Side-chain swaps in a nanobody against a PadR family regulator

Target, a PadR family transcriptional regulator from Bacillota: MPKKSIYFKFDMLILSLLKQRDCCGYEITNSIKELSDGVIDIKEGSLYPSLYKMVDKGYISSKDEYVNRKLRVYYHIEDAGKEYLEQLIKEYLL

Starting nanobody (each chain is numbered sequentially): QLQLVESGGGLVQAGGSMRLSCAASGFSIDGYAGWHRQAPGKQRELVAKILSGTITYDDSVKGRFTISRDNTKNTVYLQMNSLKVEDTAVYYCAARGGDNGDEKAYWGQGTQVTVSS

Here is the predicted structure of the unmutated complex.
């Protein structure tokens, strides 16, 4: 299956990961890169605008954590985000 | 060169008001900017943050504190009203440099807020 449709649906990949567990931005990038055998390498300039847009729309929320004395922002999928993910999957399968 | 400088702290009576400022040099604060506080013997905790266009408050300060950001002055503010003795802490401004493991949030030096009864 060609992977080009995934490049246009970064939100779908991000939300699919967050449905499994809360992640910080580094964990999102690494997980997508690993699962795609390095083919999909979402850059900071693409990742954070998508995350911020989804926070602002209420699809995901954020929580500040102190991990080993470092501030990390973890993202959590909300019910509206789960609905948006289902819409994205439906559009992808068409 | 990269710097966050807090100002505006001091001594205030309970019920009073105070405004904190945090000015950034060498980087933009148009992504994450937040205020954290640390009381003696306690862990540092989030007070308020702006992440993109979304504002989050700790429950203990909702309705009393207001965070705002002025991108033209590269400054984030914390307006604190109806102050309580429990608000006494060192207040720190933070902006995050990245999520790639070895990067740290940029932190100010802190400003003391003391609320007397």
């Amino acid at each position: 299956m060609p992977k080009k449709s995934i490049y246009f649906k970064f939100d779908m990949l991000i939300l699919s990961l967050l449905k499994q567990r809360d992640c910080c931005g580094y964990e999102i990038t690494n997980s997508i890169k690993e699962l795609s055998d390095g083919v999909i390498d979402i850059k900071e300039g693409s990742l954070y605008p998508s995350l911020y847009k989804m926070v602002d729309k209420g699809y995901i929320s954020s929580k500040d954590e102190y991990v080993n004395r470092k501030l990390r922002v973890y993202y959590h999928i909300e019910d509206a985000g789960k609905e948006y993910l289902e819409q994205l999957i439906k559009e992808y399968l068409l | 060169q990269l710097q966050l400088v807090e100002s505006g702290g001091g001594l205030v009576q309970a019920g009073g008001s105070m405004r904190l400022s945090c000015a950034a040099s060498g980087f933009s604060i148009d992504g994450y900017a937040g205020w954290h506080r640390q009381a003696p013997g306690k862990q540092r905790e989030l007070v308020a943050k702006i992440l993109s266009g979304t504002i989050t408050y700790d429950d203990s300060v909702k309705g009393r504190f207001t965070i705002s950001r002025d991108n033209t002055k590269n400054t984030v503010y914390l307006q604190m009203n109806s102050l309580k003795v429990e608000d006494t802490a060192v207040y720190y401004c933070a902006a995050r440099g990245g999520d790639n493991g070895d990067e740290k949030a940029y932190w100010g030096q802190g400003t003391q807020v003391t609320v007397s009864s």

Every structure here is computed, and every verdict on binding is drawn from those predictions without any measurement.

Round 1. Q: Is binding to the target worse or better with L51F in the binder's CDR2? A: Far worse, by prediction. The leucine rests against Y52 and V55 on a target helix, whereas the phenylalanine variant cannot be placed reliably on the target. The larger, rigid ring may not fit where the branched chain does. The starting design remains the template, the best design so far and the one that receives the next swap.

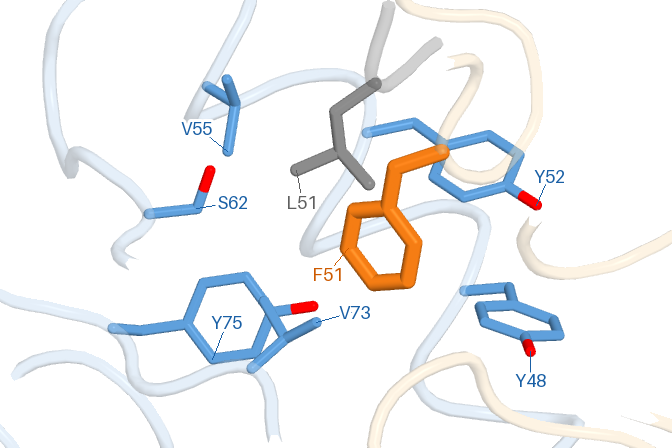
L51F near target Y52 and V55, with the old side chain in gray, the new one in orange and target residues in blue. The close-ups each come from a single predicted structure, whose polar contacts are dashed; the text follows the consensus of the predictions, so the two can differ.

Round 2. Q: How does G101P in CDR3 change binding? A: It severely erodes predicted binding. The glycine has no lasting contact with the target, yet with proline there is no trustworthy model of the complex. Proline restricts the backbone, so it may forbid a loop shape that glycine allows.

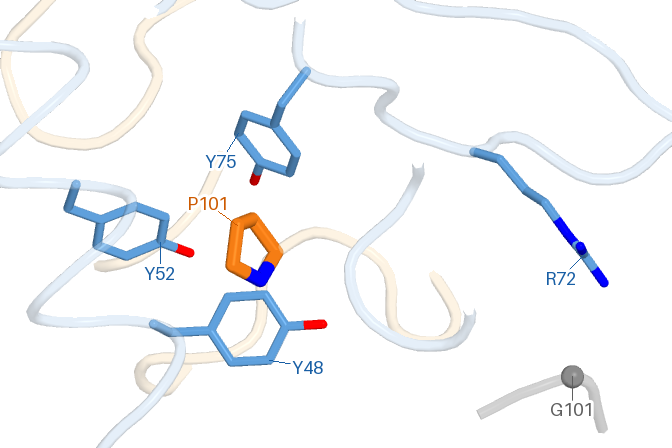
G101P laid onto the template's pose, with target Y48, Y52, R72 and Y75.

Round 3. Q: What happens to binding in the A33V variant? A: It is predicted to go down. Neither alanine nor valine at this CDR1 position keeps in touch with the target, so contacts do not explain the loss. Perhaps the extra bulk disturbs the binder's neighbouring Y32, which lies against target D64, L71 and V73.

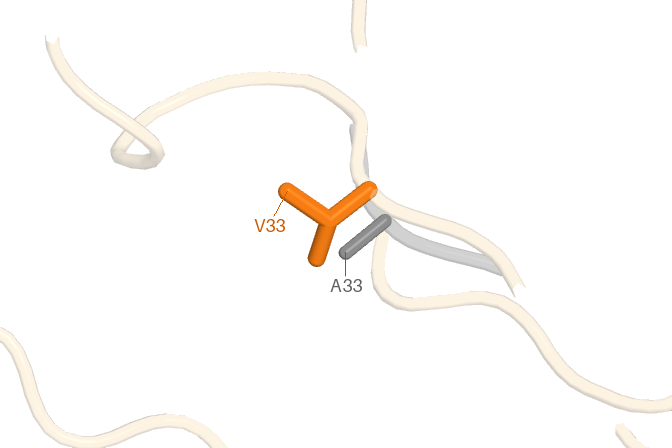
A33V, with no target residue near enough to be drawn.

Round 4. Q: What is S52E likely to do to binding? A: Diminish it greatly, the prediction says. This CDR2 serine sits against target Y52 and hydrogen-bonds to target D56. With glutamate, no dependable bound arrangement emerges. A longer, negatively charged side chain beside that aspartate plausibly brings both crowding and repulsion.

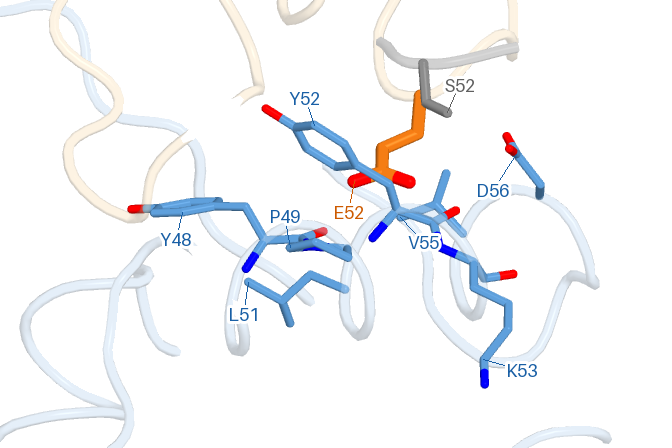
S52E laid onto the template's pose, with target residues including Y52, K53 and D56.

Round 5. Q: Should D99W be avoided? A: Yes, predicted binding drops. The CDR3 aspartate only grazes target Y48, and the tryptophan only grazes target E44. Binder E103 picks up packing and a hydrogen bond with target Y26, but the large ring itself seems to find nowhere to bury its surface.

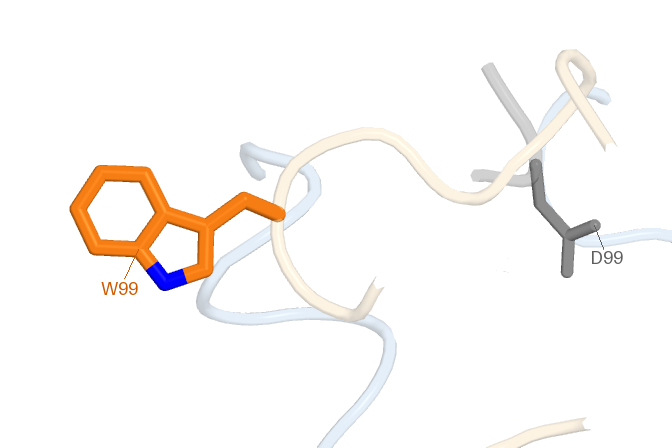
D99W, with the old binder laid onto the new pose and no target residue close enough to show.

Round 6. Q: Following N100D, how does the binder compare with the template? A: It is predicted to bind better. The asparagine brushes target E44, and the aspartate only brushes target E44, Y48 and Y52. The gains lie nearby in CDR3: binder D99 settles against target G45, while binder D102 meets target R72 and hydrogen-bonds to the backbone of target V73. Hydrogen bonds from binder H36, S52 and G53 are lost, so a better-seated loop may outweigh them. N100D joins the template.

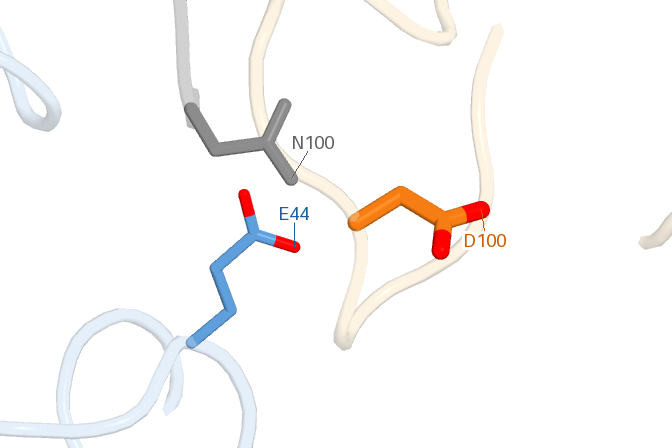
N100D beside target E44, with the old binder laid onto the new pose.

Round 7. Q: Is binding worse or better with K104Y? A: Much worse, as modelled. The CDR3 lysine forms a salt bridge with target E44, while the uncharged tyrosine lies on target L71 and V73 instead. Binder R96 loses its hydrogen bond to target Y52, and binder D102 loses its bond to target V73. The charge pair probably helps hold the whole loop in place.

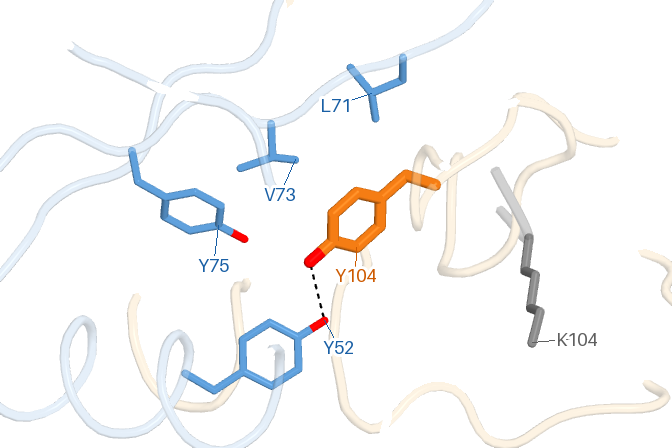
K104Y with target Y52, L71, V73 and Y75, the old binder laid onto the new pose.

Round 8. Q: Briefly, how does G101P change binding now that the template carries D100? A: It again erodes predicted binding severely. The glycine now skims target E44 and Y48, and proline once more leaves the complex without a reliable arrangement. The same result in two backgrounds suggests that the loop needs backbone freedom here.

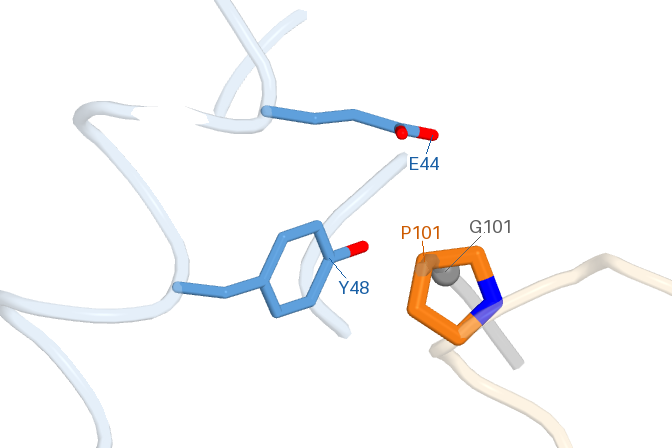
G101P near target E44 and Y48.

Round 9. Q: What happens to binding in the D100I variant? A: It is expected to stay about where it is. Isoleucine, like aspartate, makes only glancing contact with target E44, Y48 and Y52. The CDR3 contacts gained in round 6 disappear, but hydrogen bonds return between binder H36 and target Y66 and between binder S52 and target D56. These changes may roughly cancel. The template keeps D100.

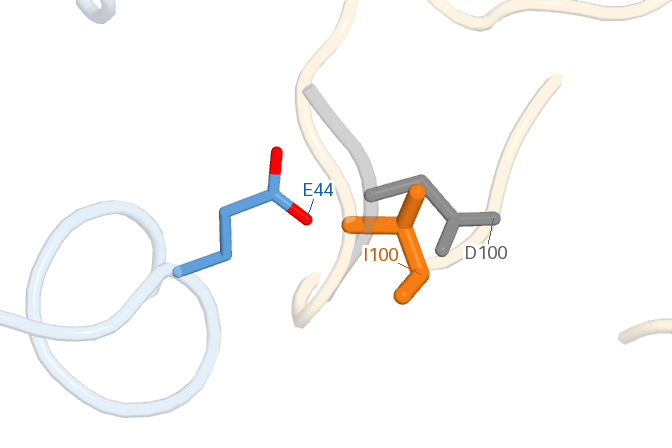
D100I beside target E44.

Round 10. Q: What is K49N likely to do to binding? A: It is predicted to diminish it sharply. This CDR2 lysine reaches a target strand, forming a salt bridge with D64 and a hydrogen bond with S62. The shorter, neutral asparagine manages only a hydrogen bond to target D64. The binder shifts, and its R96, D99 and D102 lose contacts, suggesting that the lysine's charge and reach anchor more than its own loop.

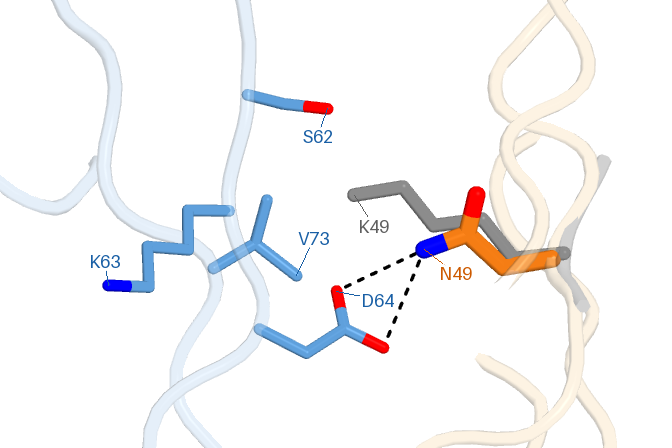
K49N with target S62, K63, D64 and V73.

Round 11. Q: Should G31M be avoided? A: Yes, computed binding drops steeply. The CDR1 glycine hardly reaches target Y52, whereas methionine presses against it. Meanwhile binder D102 leaves target V73 and hydrogen-bonds to target Y48. Filling this space appears to rearrange CDR3, at a cost the new packing does not repay.

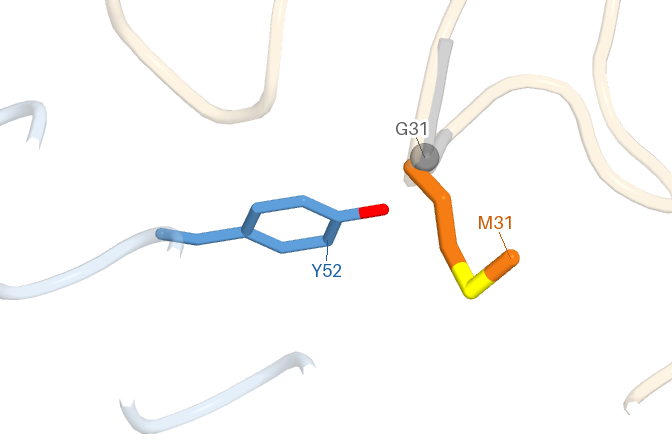
G31M beside target Y52.

Round 12. Q: Following D102S, how does the binder compare with the template? A: It is predicted to bind far worse. The CDR3 aspartate lies along target L71, R72 and V73 and hydrogen-bonds to the V73 backbone. Serine gives up that strand for a backbone hydrogen bond with target E44, and binder R96 and D99 also lose contacts. A carboxylate is a good partner for an exposed backbone NH, and serine may be too short to stand in.

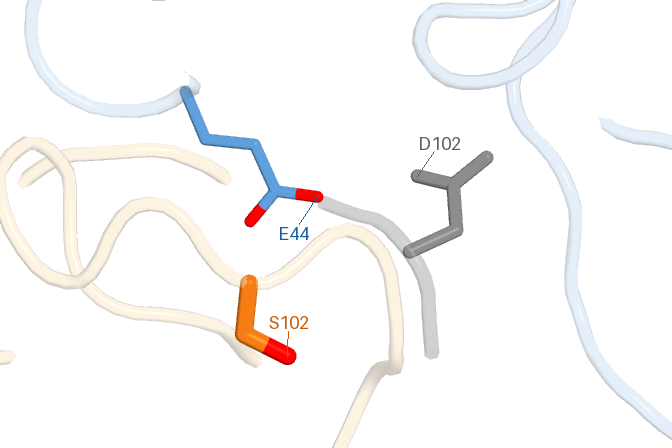
D102S with target E44, the old binder laid onto the new pose.

Round 13. Q: Is binding worse or better with G101N? A: Worse, in the prediction. Asparagine keeps glycine's faint contacts with target E44 and Y48 and adds an equally faint one with target Y26, while binder D99 comes off target G45. The penalty is milder than proline's, which fits a turn that prefers glycine's flexibility.

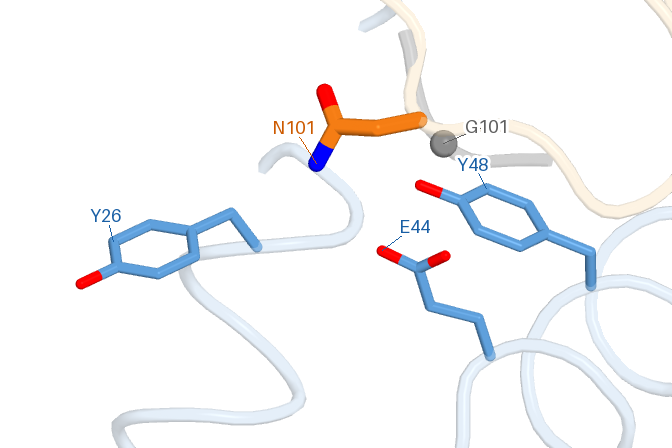
G101N near target Y26, E44 and Y48.

Round 14. Q: How does S52G change binding? A: It boosts predicted binding. In this template the serine leans on target Y52 but no longer bonds to target D56. Glycine scarcely meets that tyrosine, and binder L51 loses its packing with target V55, so the contacts do not account for the gain. A more flexible CDR2 turn may relieve strain. S52G is carried forward with N100D.

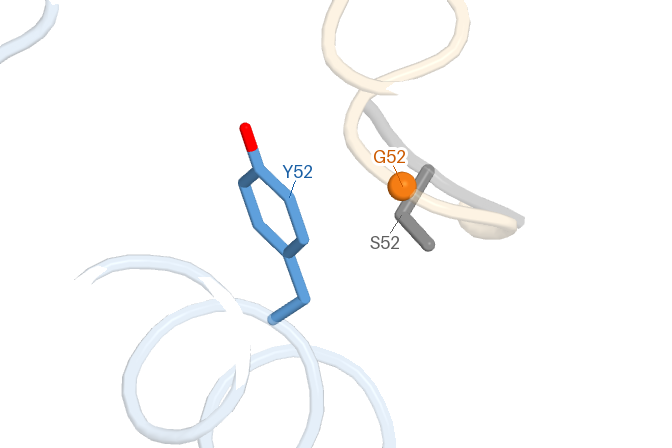
S52G beside target Y52.

Round 15. Q: What happens to binding in the G98Y variant? A: It is predicted to go up. The CDR3 glycine only skims target Y48, P49 and Y52. Tyrosine nestles against target P49 and Y52 and makes a backbone hydrogen bond with the latter, while binder A105 gains contact with target L71. Aromatic rings sit well against proline and tyrosine, which may explain why this helix face suits the swap. G98Y enters the template.

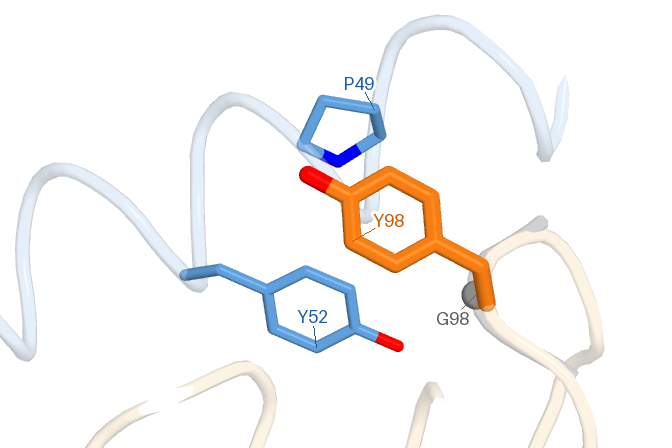
G98Y with target P49 and Y52.

Round 16. Q: What is D100N likely to do to binding? A: Greatly diminish it, by prediction. The aspartate now sits near target E44, a like charge, and the neutral asparagine only grazes that residue. Removing the repulsion might seem helpful, but hydrogen bonds are lost between binder H36 and target D64 and between binder R44 and target Y66. Position 100 probably acts through how the whole binder sits, since its own contacts do not explain the result.

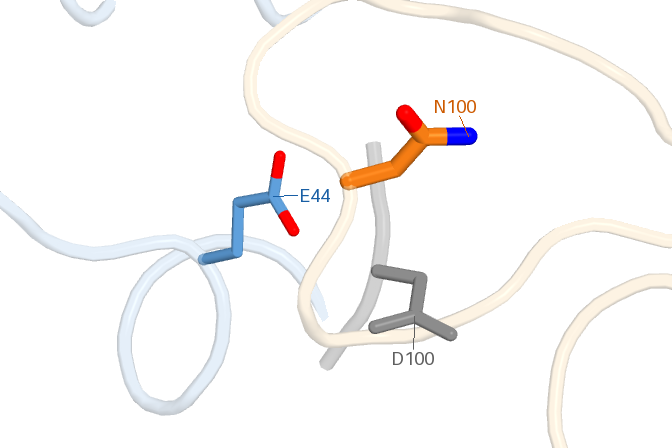
D100N beside target E44, with the old binder laid onto the new pose.

Round 17. Q: Should G31I be avoided? A: Yes, modelled binding falls a long way. Where glycine hardly meets target Y52, isoleucine lies against target Y48 and Y52 and adds a backbone hydrogen bond to the latter. However, binder Y98 comes off target P49, binder D102 moves near the like charge of target E44, and binder H36 and R44 lose their hydrogen bonds. As with methionine, added bulk seems to displace CDR3.

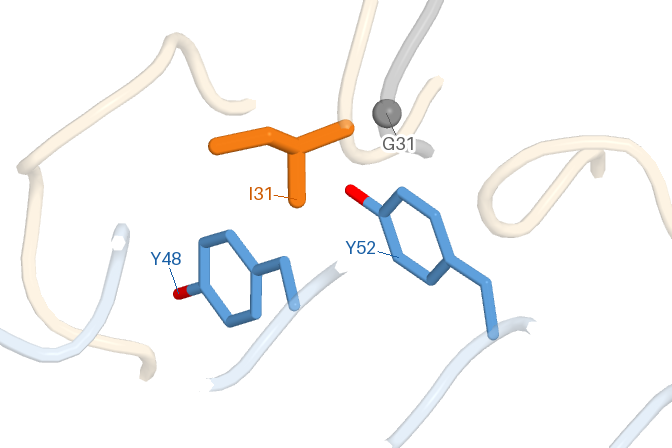
G31I with target Y48 and Y52.

Round 18. Q: Following G31K, how does the binder compare with the template? A: It is expected to bind much worse. Lysine also builds glycine's slight touch on target Y52 into real packing, but binder L51 leaves target Y75, binder R44 loses its hydrogen bond, and binder H36 switches its bond from target D64 to Y66. Flexible, branched and charged side chains all fare badly here, pointing to a need for glycine's small size or backbone freedom.

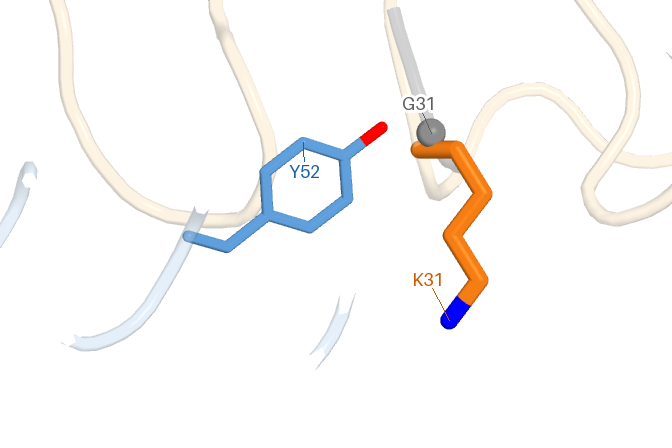
G31K beside target Y52.

Round 19. Q: Is binding worse or better with D100Y? A: Far worse, as computed. Tyrosine removes the negative charge near target E44 but merely brushes target E44, Y48 and Y52. Binder H36, R44 and R96 lose their hydrogen bonds to target D64, Y66 and Y52, respectively. Since isoleucine is tolerated in an earlier template, lost charge may not be the whole story, and the ring may unsettle the loop.

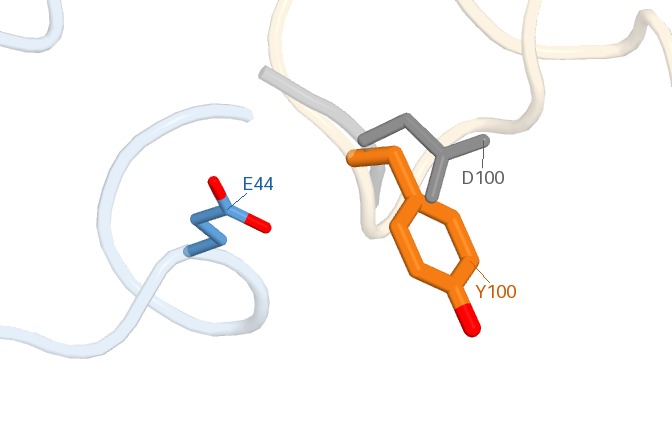
D100Y beside target E44.

The best design overall carries S52G, G98Y and N100D, and is predicted to bind far better than the start: QLQLVESGGGLVQAGGSMRLSCAASGFSIDGYAGWHRQAPGKQRELVAKILGGTITYDDSVKGRFTISRDNTKNTVYLQMNSLKVEDTAVYYCAARGYDDGDEKAYWGQGTQVTVSS

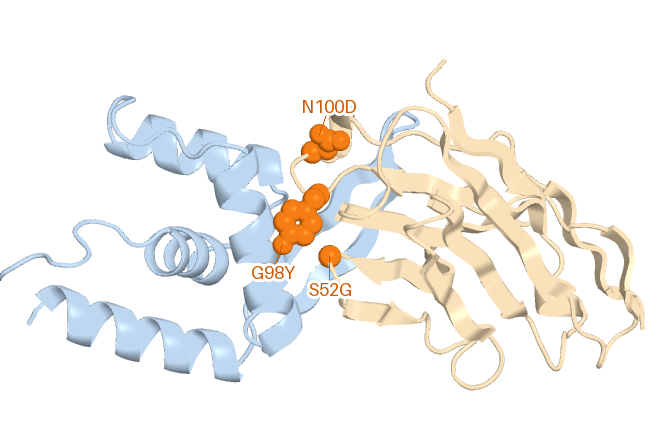
The final complex, with the target in pale blue, the binder in pale orange and the side chains that differ from the start as orange spheres.

So what does this target want from a binder? Along its strands, the predictions favor a long, positive side chain at binder position 49 to pair with target D64, and an aspartate at binder position 102 to meet the backbone of target V73. Binder Y32 and the framework residues H36, R44, L46 and W107 add packing and hydrogen bonds around target D64, Y66 and L71, though no swap tests them.

On the helical side, the predictions favor binder K104 opposite target E44 and a tyrosine at binder position 98 against target P49 and Y52. Binder L51 and R96 also meet that target tyrosine, with leucine preferred to phenylalanine at 51. In the binder's loops, glycine does best among the residues tried at 31, 52 and 101, and aspartate at 100 is favored over asparagine or tyrosine despite the nearby like charge.

The predictions argue against removing either lysine salt bridge, stiffening the binder at 101, putting glutamate at its position 52, or adding bulk at its positions 31, 51 and 99. A new local contact is a poor guide on its own, because several swaps gain one while the rest of the modelled interface loses its hold.